# Substitutions in a nanobody against a Bacteroidales S9 peptidase

The target is a peptidase S9 prolyl oligopeptidase catalytic domain-containing protein from Bacteroidales.

Target sequence: MSSRPSFIVSVYPVVTMTDETIVHNRSRTALLGRHRKDTSLRRKLSMELDIPSDMPPVFLVNCLDDPTVDYRNSVVMDYALTESGIPHKYIQFPTGGHGFGASSPQADWFPLFLDWFESLTASGSGE

Starting nanobody, numbered sequentially along the chain: QVQLVESGGGLVQAGGSLRLSCAASGFTDRLIEMRWYRQAPGKEREWVAAIVAKSGVTYYADSVKGRFTISRDNAKNTVYLQMNSLKPEDTAVYYCNVERVGEGFGIEEYWGQGTQVTVSA

In silico complex, binder last:
Amino acid sequence: MSSRPSFIVSVYPVVTMTDETIVHNRSRTALLGRHRKDTSLRRKLSMELDIPSDMPPVFLVNCLDDPTVDYRNSVVMDYALTESGIPHKYIQFPTGGHGFGASSPQADWFPLFLDWFESLTASGSGE
Amino acid sequence: QVQLVESGGGLVQAGGSLRLSCAASGFTDRLIEMRWYRQAPGKEREWVAAIVAKSGVTYYADSVKGRFTISRDNAKNTVYLQMNSLKPEDTAVYYCNVERVGEGFGIEEYWGQGTQVTVSA
Repeated sequence: MSSRPSFIVSVYPVVTMTDETIVHNRSRTALLGRHRKDTSLRRKLSMELDIPSDMPPVFLVNCLDDPTVDYRNSVVMDYALTESGIPHKYIQFPTGGHGFGASSPQADWFPLFLDWFESLTASGSGE
Repeated sequence: QVQLVESGGGLVQAGGSLRLSCAASGFTDRLIEMRWYRQAPGKEREWVAAIVAKSGVTYYADSVKGRFTISRDNAKNTVYLQMNSLKPEDTAVYYCNVERVGEGFGIEEYWGQGTQVTVSA
């Protein structure tokens, strides 16, 4: 296996560093530090603005009622992946908040990930 | 840009029904949410219903739950509001609202011009 992952699982991602309507300020401050107001750096680190053409397939999931990370971050990522031609699956749950693990049984994404992962491996070398 | 045109408003007696339509034209891809708002005379505009584009999940204000239904026809780029059991308190101008992801991946919001609904006692 190369040093690159064969797939990515992205749960409740913070994606944009530029859009003031949906940005997660704490993550932006942590990522950019003293440079947090640098517009050019905000754009460079906004994942939706620069999707590598060789990005591995992505399983993307969030909850519509997430009070911590605006669900529109995942919507933006979904469209960016689509326009960049990156294979991906995006699941929106109606509820589940920002909870993860045992705290969000109504947002049990793991069985859906397994189904998607099986579809990826079935189309490949049969593993 | 997106243009939104509402239709289907009119005068109806209490207990009656109306179906509002919001036809979208222009760049109708990359949708996030479609919504209905209303504004009664002398009051602030209030949210009524929403439908999430990707999942089709719907939300309603408490005042309309069980009476109003939001729906969407993707092939026609049209959002509907079915209003049943109408009350005089539902009298308002109804506005369609659409939120989408713009080409620079910013969030854009669009409004229609509104359609009048009048419910007589």

All structures here are modeled, so every effect on binding is a prediction and not a measurement.

## R30→Y, E33→V and E99→D

What happens when CDR1 loses two charges and a CDR3 acid is shortened?

Predicted binding is far weaker than for the starting design, and no reliable pose emerges. Originally, R30 forms a salt bridge with the target's E83, while E33 and E99 both pair with its R72. E33 also hydrogen-bonds to target Y71. Disturbing all of these together may be too costly.

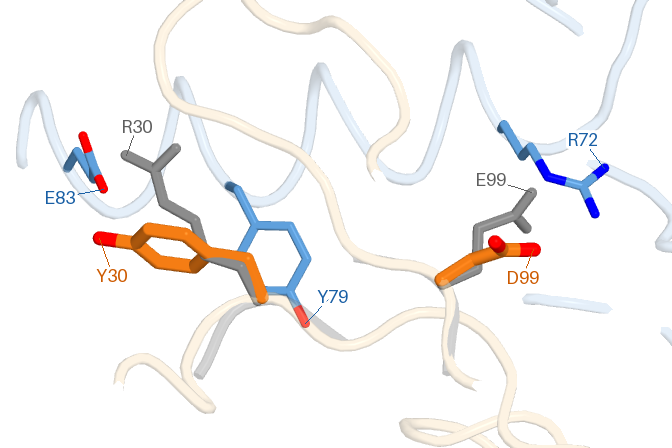
R30→Y and E99→D are overlaid on the earlier pose, with old side chains gray, new ones orange, and target R72, Y79 and E83 blue. Each close-up shows one of several predicted models, with close polar atoms joined by dashes; the discussion ignores those that don't recur across predictions.

## R30→H, L31→Y, V101→F and I107→P

How do ring-shaped side chains fare in CDR1 and CDR3?

This design comes out far behind in the prediction, without a dependable pose. The original R30, L31 and V101 all meet target Y79, and the backbone of I107 hydrogen-bonds to target D19. Larger rings might crowd the tyrosine, while proline restricts the backbone and removes its amide hydrogen.

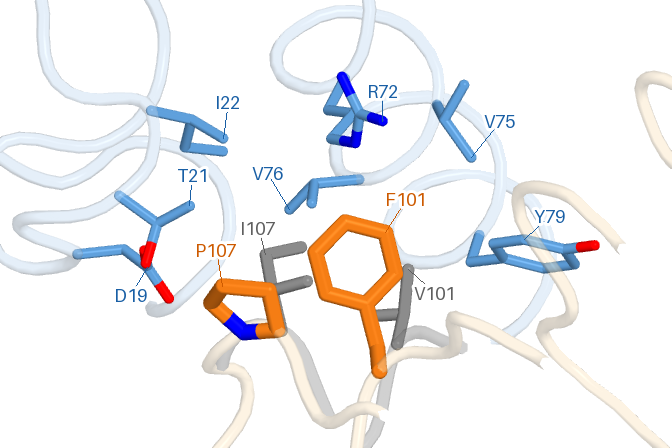
I107→P and V101→F are placed on the earlier pose near target D19, I22, V76 and Y79.

## V52→S and G104→V

What if CDR2 loses a valine and CDR3 gains one?

The pair is predicted to impair binding severely, leaving the pose uncertain. V52 rests against target L64, a nonpolar contact that serine would suit less well. G104 only grazes target L49, but its flexibility may matter to the loop.

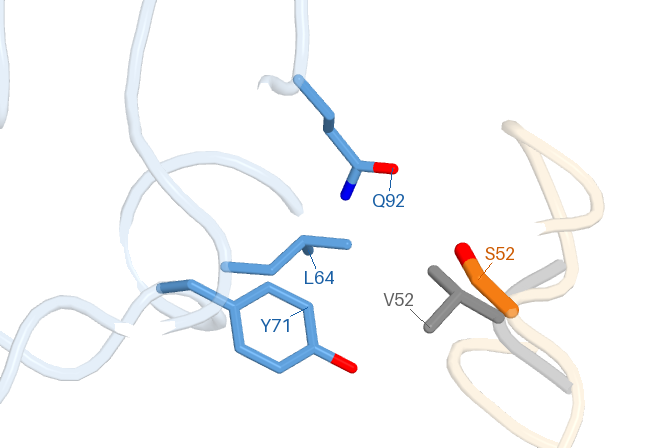
V52→S is shown on the earlier pose beside target L64, Y71 and Q92.

## V52→L, S55→Y and Y59→W

What does a bulkier CDR2 do?

Predicted binding is much weaker. L52 adds target Y71 to its L64 contact, and W59 remains peripheral. Y55 trades serine's hydrogen bonds with target Q92 for one to the backbone of target Y90. The binder's K54 leaves both those residues for a salt bridge with target D78, suggesting that the bulk shifts the loop unfavorably.

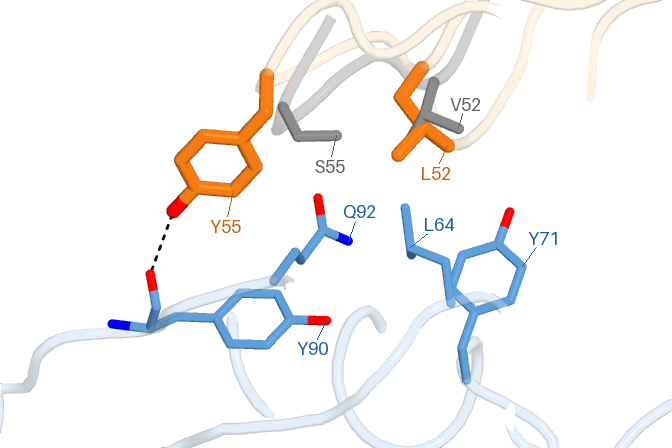
S55→Y and V52→L appear with target L64, Y71, Y90 and Q92.

## L31→D and R35→Y

How does a more negative CDR1 perform?

It falls far behind in the prediction, with no trustworthy placement. Replacing R35 removes a positive charge near target R72, which should ease repulsion. However, L31, whose backbone bonds to target Y79, becomes an acid that may be costly to shield from water. Either substitution could be responsible.

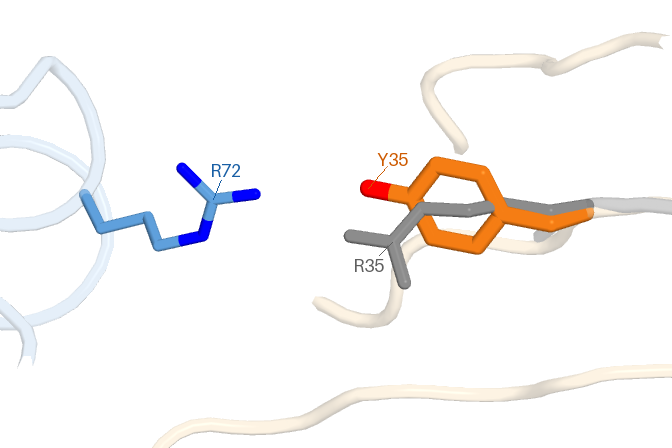
R35→Y is overlaid on the earlier pose next to target R72.

## L31→P, I32→T and S55→T

What follows from a proline in CDR1 and a threonine in both CDR1 and CDR2?

Predicted binding is far weaker, and the complex is poorly defined. Proline could distort the backbone that bonds to target Y79, and T32 puts a hydroxyl where isoleucine lies against target Y71 and R72. The effect of replacing S55, which bonds to target Q92, cannot be separated out.

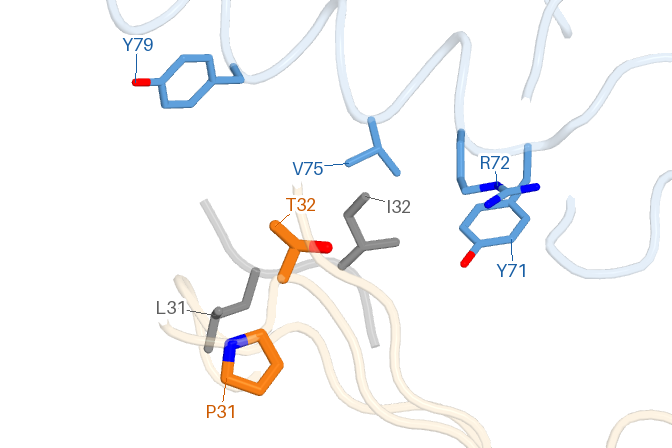
I32→T and L31→P are drawn with target Y71, R72, V75 and Y79.

## R30→T, V57→Y, G106→L and I107→S

Where do these substitutions across all three loops leave the design?

It comes out behind in the prediction. S107 adds hydrogen bonds to target D19 and T21, L106 leans on that same aspartate, and Y57 keeps valine's partners. But T30 loses the salt bridge to target E83, and S107 gives up packing against target I22. The new polar contacts apparently do not repay such losses.

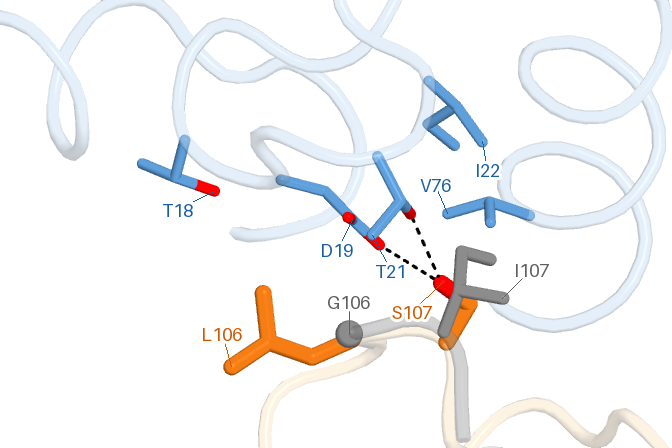
I107→S and G106→L are shown near target D19, T21 and I22.

## R30→W and E33→M

Can hydrophobic side chains stand in for two CDR1 charges?

Together they are predicted to impair binding greatly, and no convincing pose remains. Tryptophan cannot reproduce arginine's salt bridge to target E83, and methionine is a poor replacement for glutamate as a hydrogen-bond partner of target Y71. Either loss could matter.

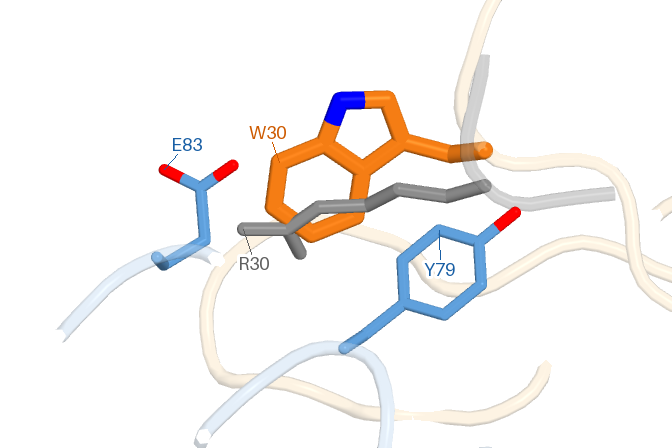
R30→W appears beside target Y79 and E83.

## R30→K, V52→Y, F105→V and G106→R

What comes of adding a ring to CDR2 and removing one from CDR3, alongside two basic substitutions?

Predicted binding is weaker. K30 preserves the bridge to target E83, Y52 reaches target Y71, and R106 only brushes target D19. The smaller V105 loses target A80, and the binder's I107 loses its backbone bond to target D19, so a loosened CDR3 is a plausible cause.

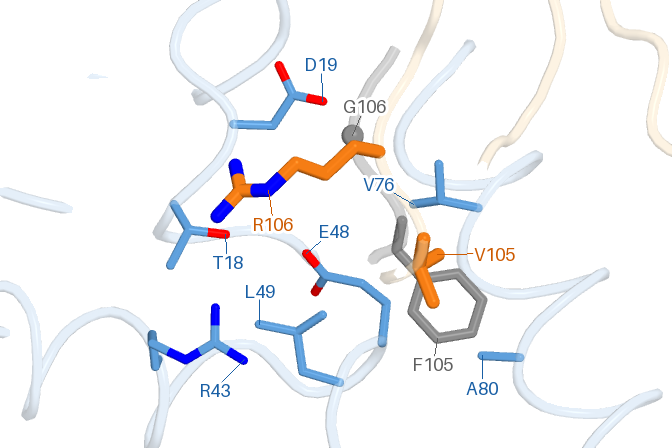
F105→V and G106→R are drawn with target D19, E48, L49, V76 and A80.

## I32→V and G106→K

What happens with a shorter side chain in CDR1 and a lysine in CDR3?

The pair is predicted to improve binding over the start. V32 stays nonpolar, keeps target Y71 and R72, and adds target V75. K106 lies against target D19, which glycine hardly reaches, and its charge may suit that acid, although no salt bridge appears. Both substitutions carry forward in the best design so far.

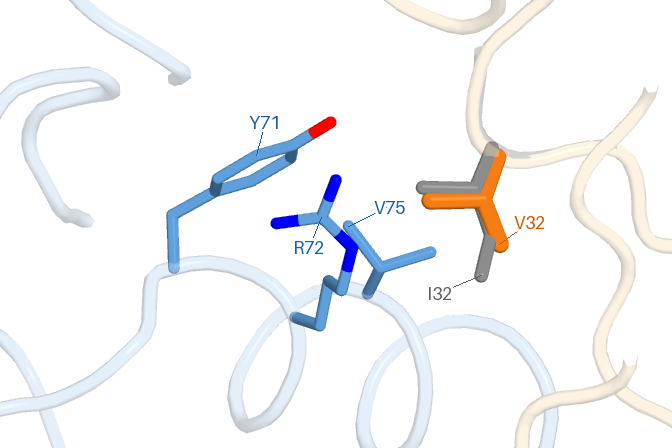
I32→V is shown among target Y71, R72 and V75.

## L31→R and K106→E

What is the effect of adding a charge in CDR1 and reversing one in CDR3?

The prediction puts this far behind the best design so far, with no settled pose. E106 may be repelled by target D19, lysine's former partner. Arginine could also disturb the backbone bond from position 31 to target Y79.

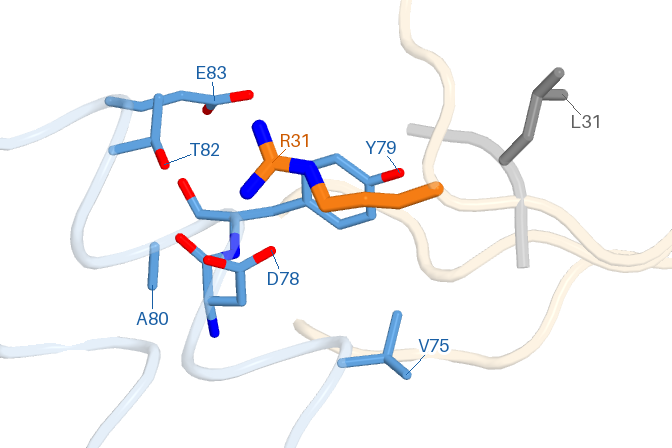
L31→R is placed on the earlier pose near target D78, Y79 and E83.

## L31→I, T58→I and G104→R

How do isoleucines in CDR1 and CDR2 combine with an arginine in CDR3?

Predicted binding is stronger, and all three are kept. The contacts do not readily explain why. I31 loses the backbone bond to target Y79, I58 has no lasting contact, and R104 only skims target R43, E48 and L49. Elsewhere, the binder's I107 gains target V76, while V32 loses target R72 and V75.

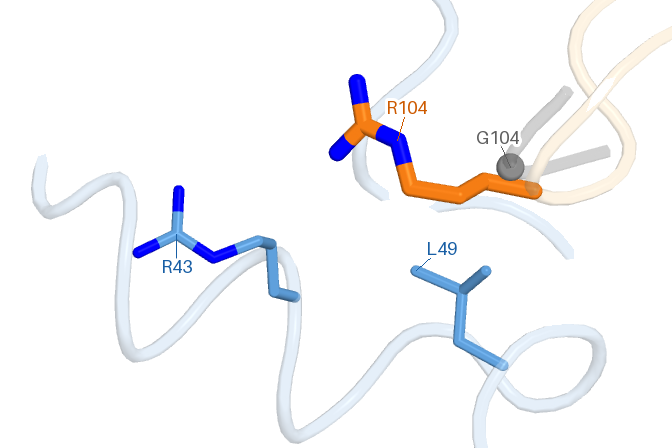
G104→R appears with target R43 and L49.

## S55→T, V57→Y, E99→W and K106→R

What if CDR2 and CDR3 each receive an aromatic residue and a conservative substitution?

The design comes out ahead in the prediction, and all four carry forward. W99 lies against target R72 without glutamate's salt bridge, perhaps because an indole suits arginine's flat, charged group. The binder's E33 also loses its bridge to that arginine, but R35 no longer sits near it, and V32 regains target R72 and V75.

Y57 covers target L64 and P94, T55 gives up the hydrogen bonds to target Q92, and R106 lightly touches target T18, D19 and E20. No single substitution can take the credit.

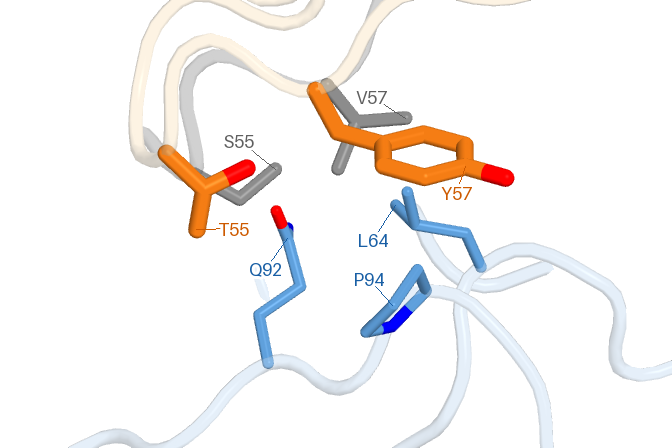
V57→Y and S55→T are drawn with target L64, Q92 and P94.

## I31→V and E33→V

How does CDR1 respond to two more valines?

Predicted binding is far weaker than for the best design so far, and the pose becomes unreliable. I31 only grazes target Y79, whereas E33 presses against and hydrogen-bonds to target Y71. Valine's side chain cannot make that bond, so position 33 is the likelier cause.

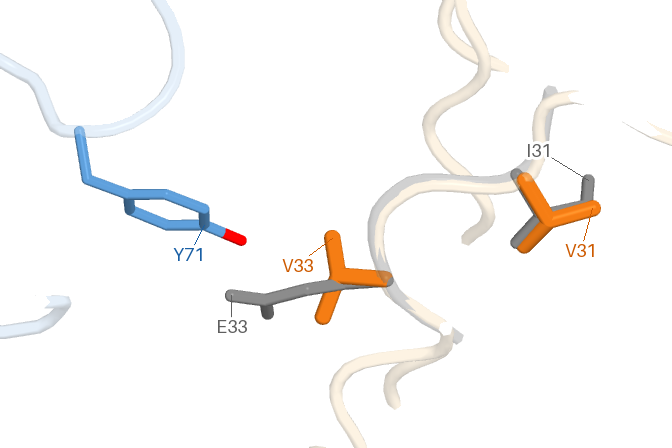
E33→V and I31→V are overlaid on the earlier pose beside target Y71.

## E33→P, Y57→K and R106→K

What results from a proline in CDR1 and lysines in the other loops?

These are predicted to impair binding sharply, with no credible pose. Proline removes the carboxylate that bonds to target Y71, and K57 brings a charge to the target's nonpolar L64 and P94. K106 seems less suspect, having appeared in earlier improved designs.

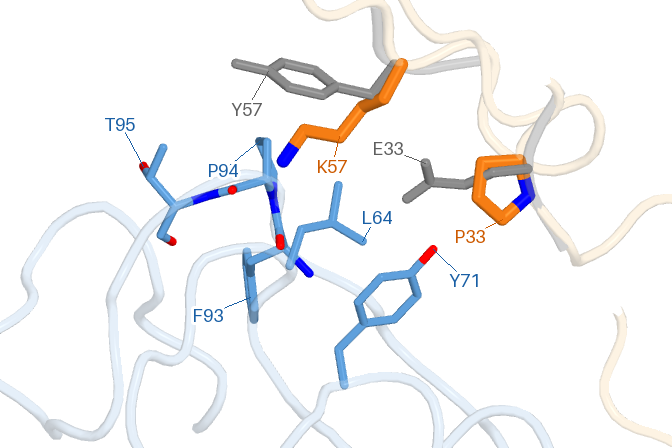
E33→P and Y57→K are shown on the earlier pose with target L64, Y71 and P94.

## The final design and what the target favors

The best design overall carries L31→I, I32→V, S55→T, V57→Y, T58→I, E99→W, G104→R and G106→R. Its interface is modeled with confidence, and its predicted binding is far stronger than the starting design's.

Final sequence: QVQLVESGGGLVQAGGSLRLSCAASGFTDRIVEMRWYRQAPGKEREWVAAIVAKTGYIYYADSVKGRFTISRDNAKNTVYLQMNSLKPEDTAVYYCNVWRVGERFRIEEYWGQGTQVTVSA

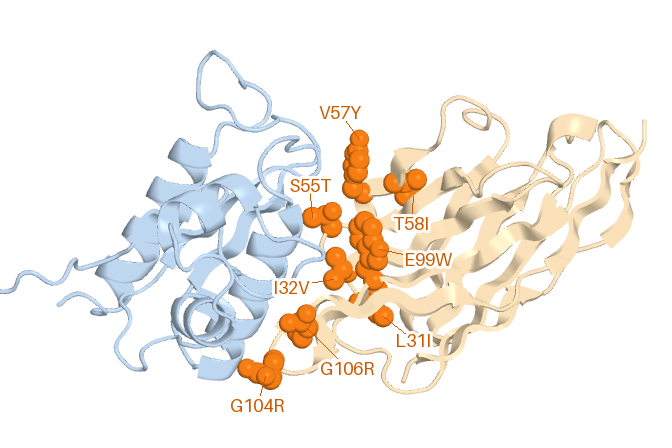
The final complex shows the target in pale blue and the binder in pale orange, with substituted side chains as orange spheres.

The predictions favor nonpolar and aromatic contacts on the target's helical surface from Y71 to E83, supplied by the binder's V32, W99, V101 and F105. Two charged binder residues accompany these: R30 pairs with target E83, and E33 hydrogen-bonds to target Y71. Salt bridges to target R72 and hydrogen bonds to target Q92 appear dispensable.

In CDR2, the favored design sets V52 and Y57 against the target's L64 and P94 patch, and K54 along its Y90 and Q92. In CDR3, it has a basic residue at 106 near target D19, and a hydrophobic I107 whose backbone bonds to that aspartate.

The predictions disfavor designs that replace R30, E33 or V52, shrink F105 or I107, put acids at 31 or 106, or introduce proline into contacting loops. Because the substitutions all come in groups, these preferences are firmer for the combinations than for any single position.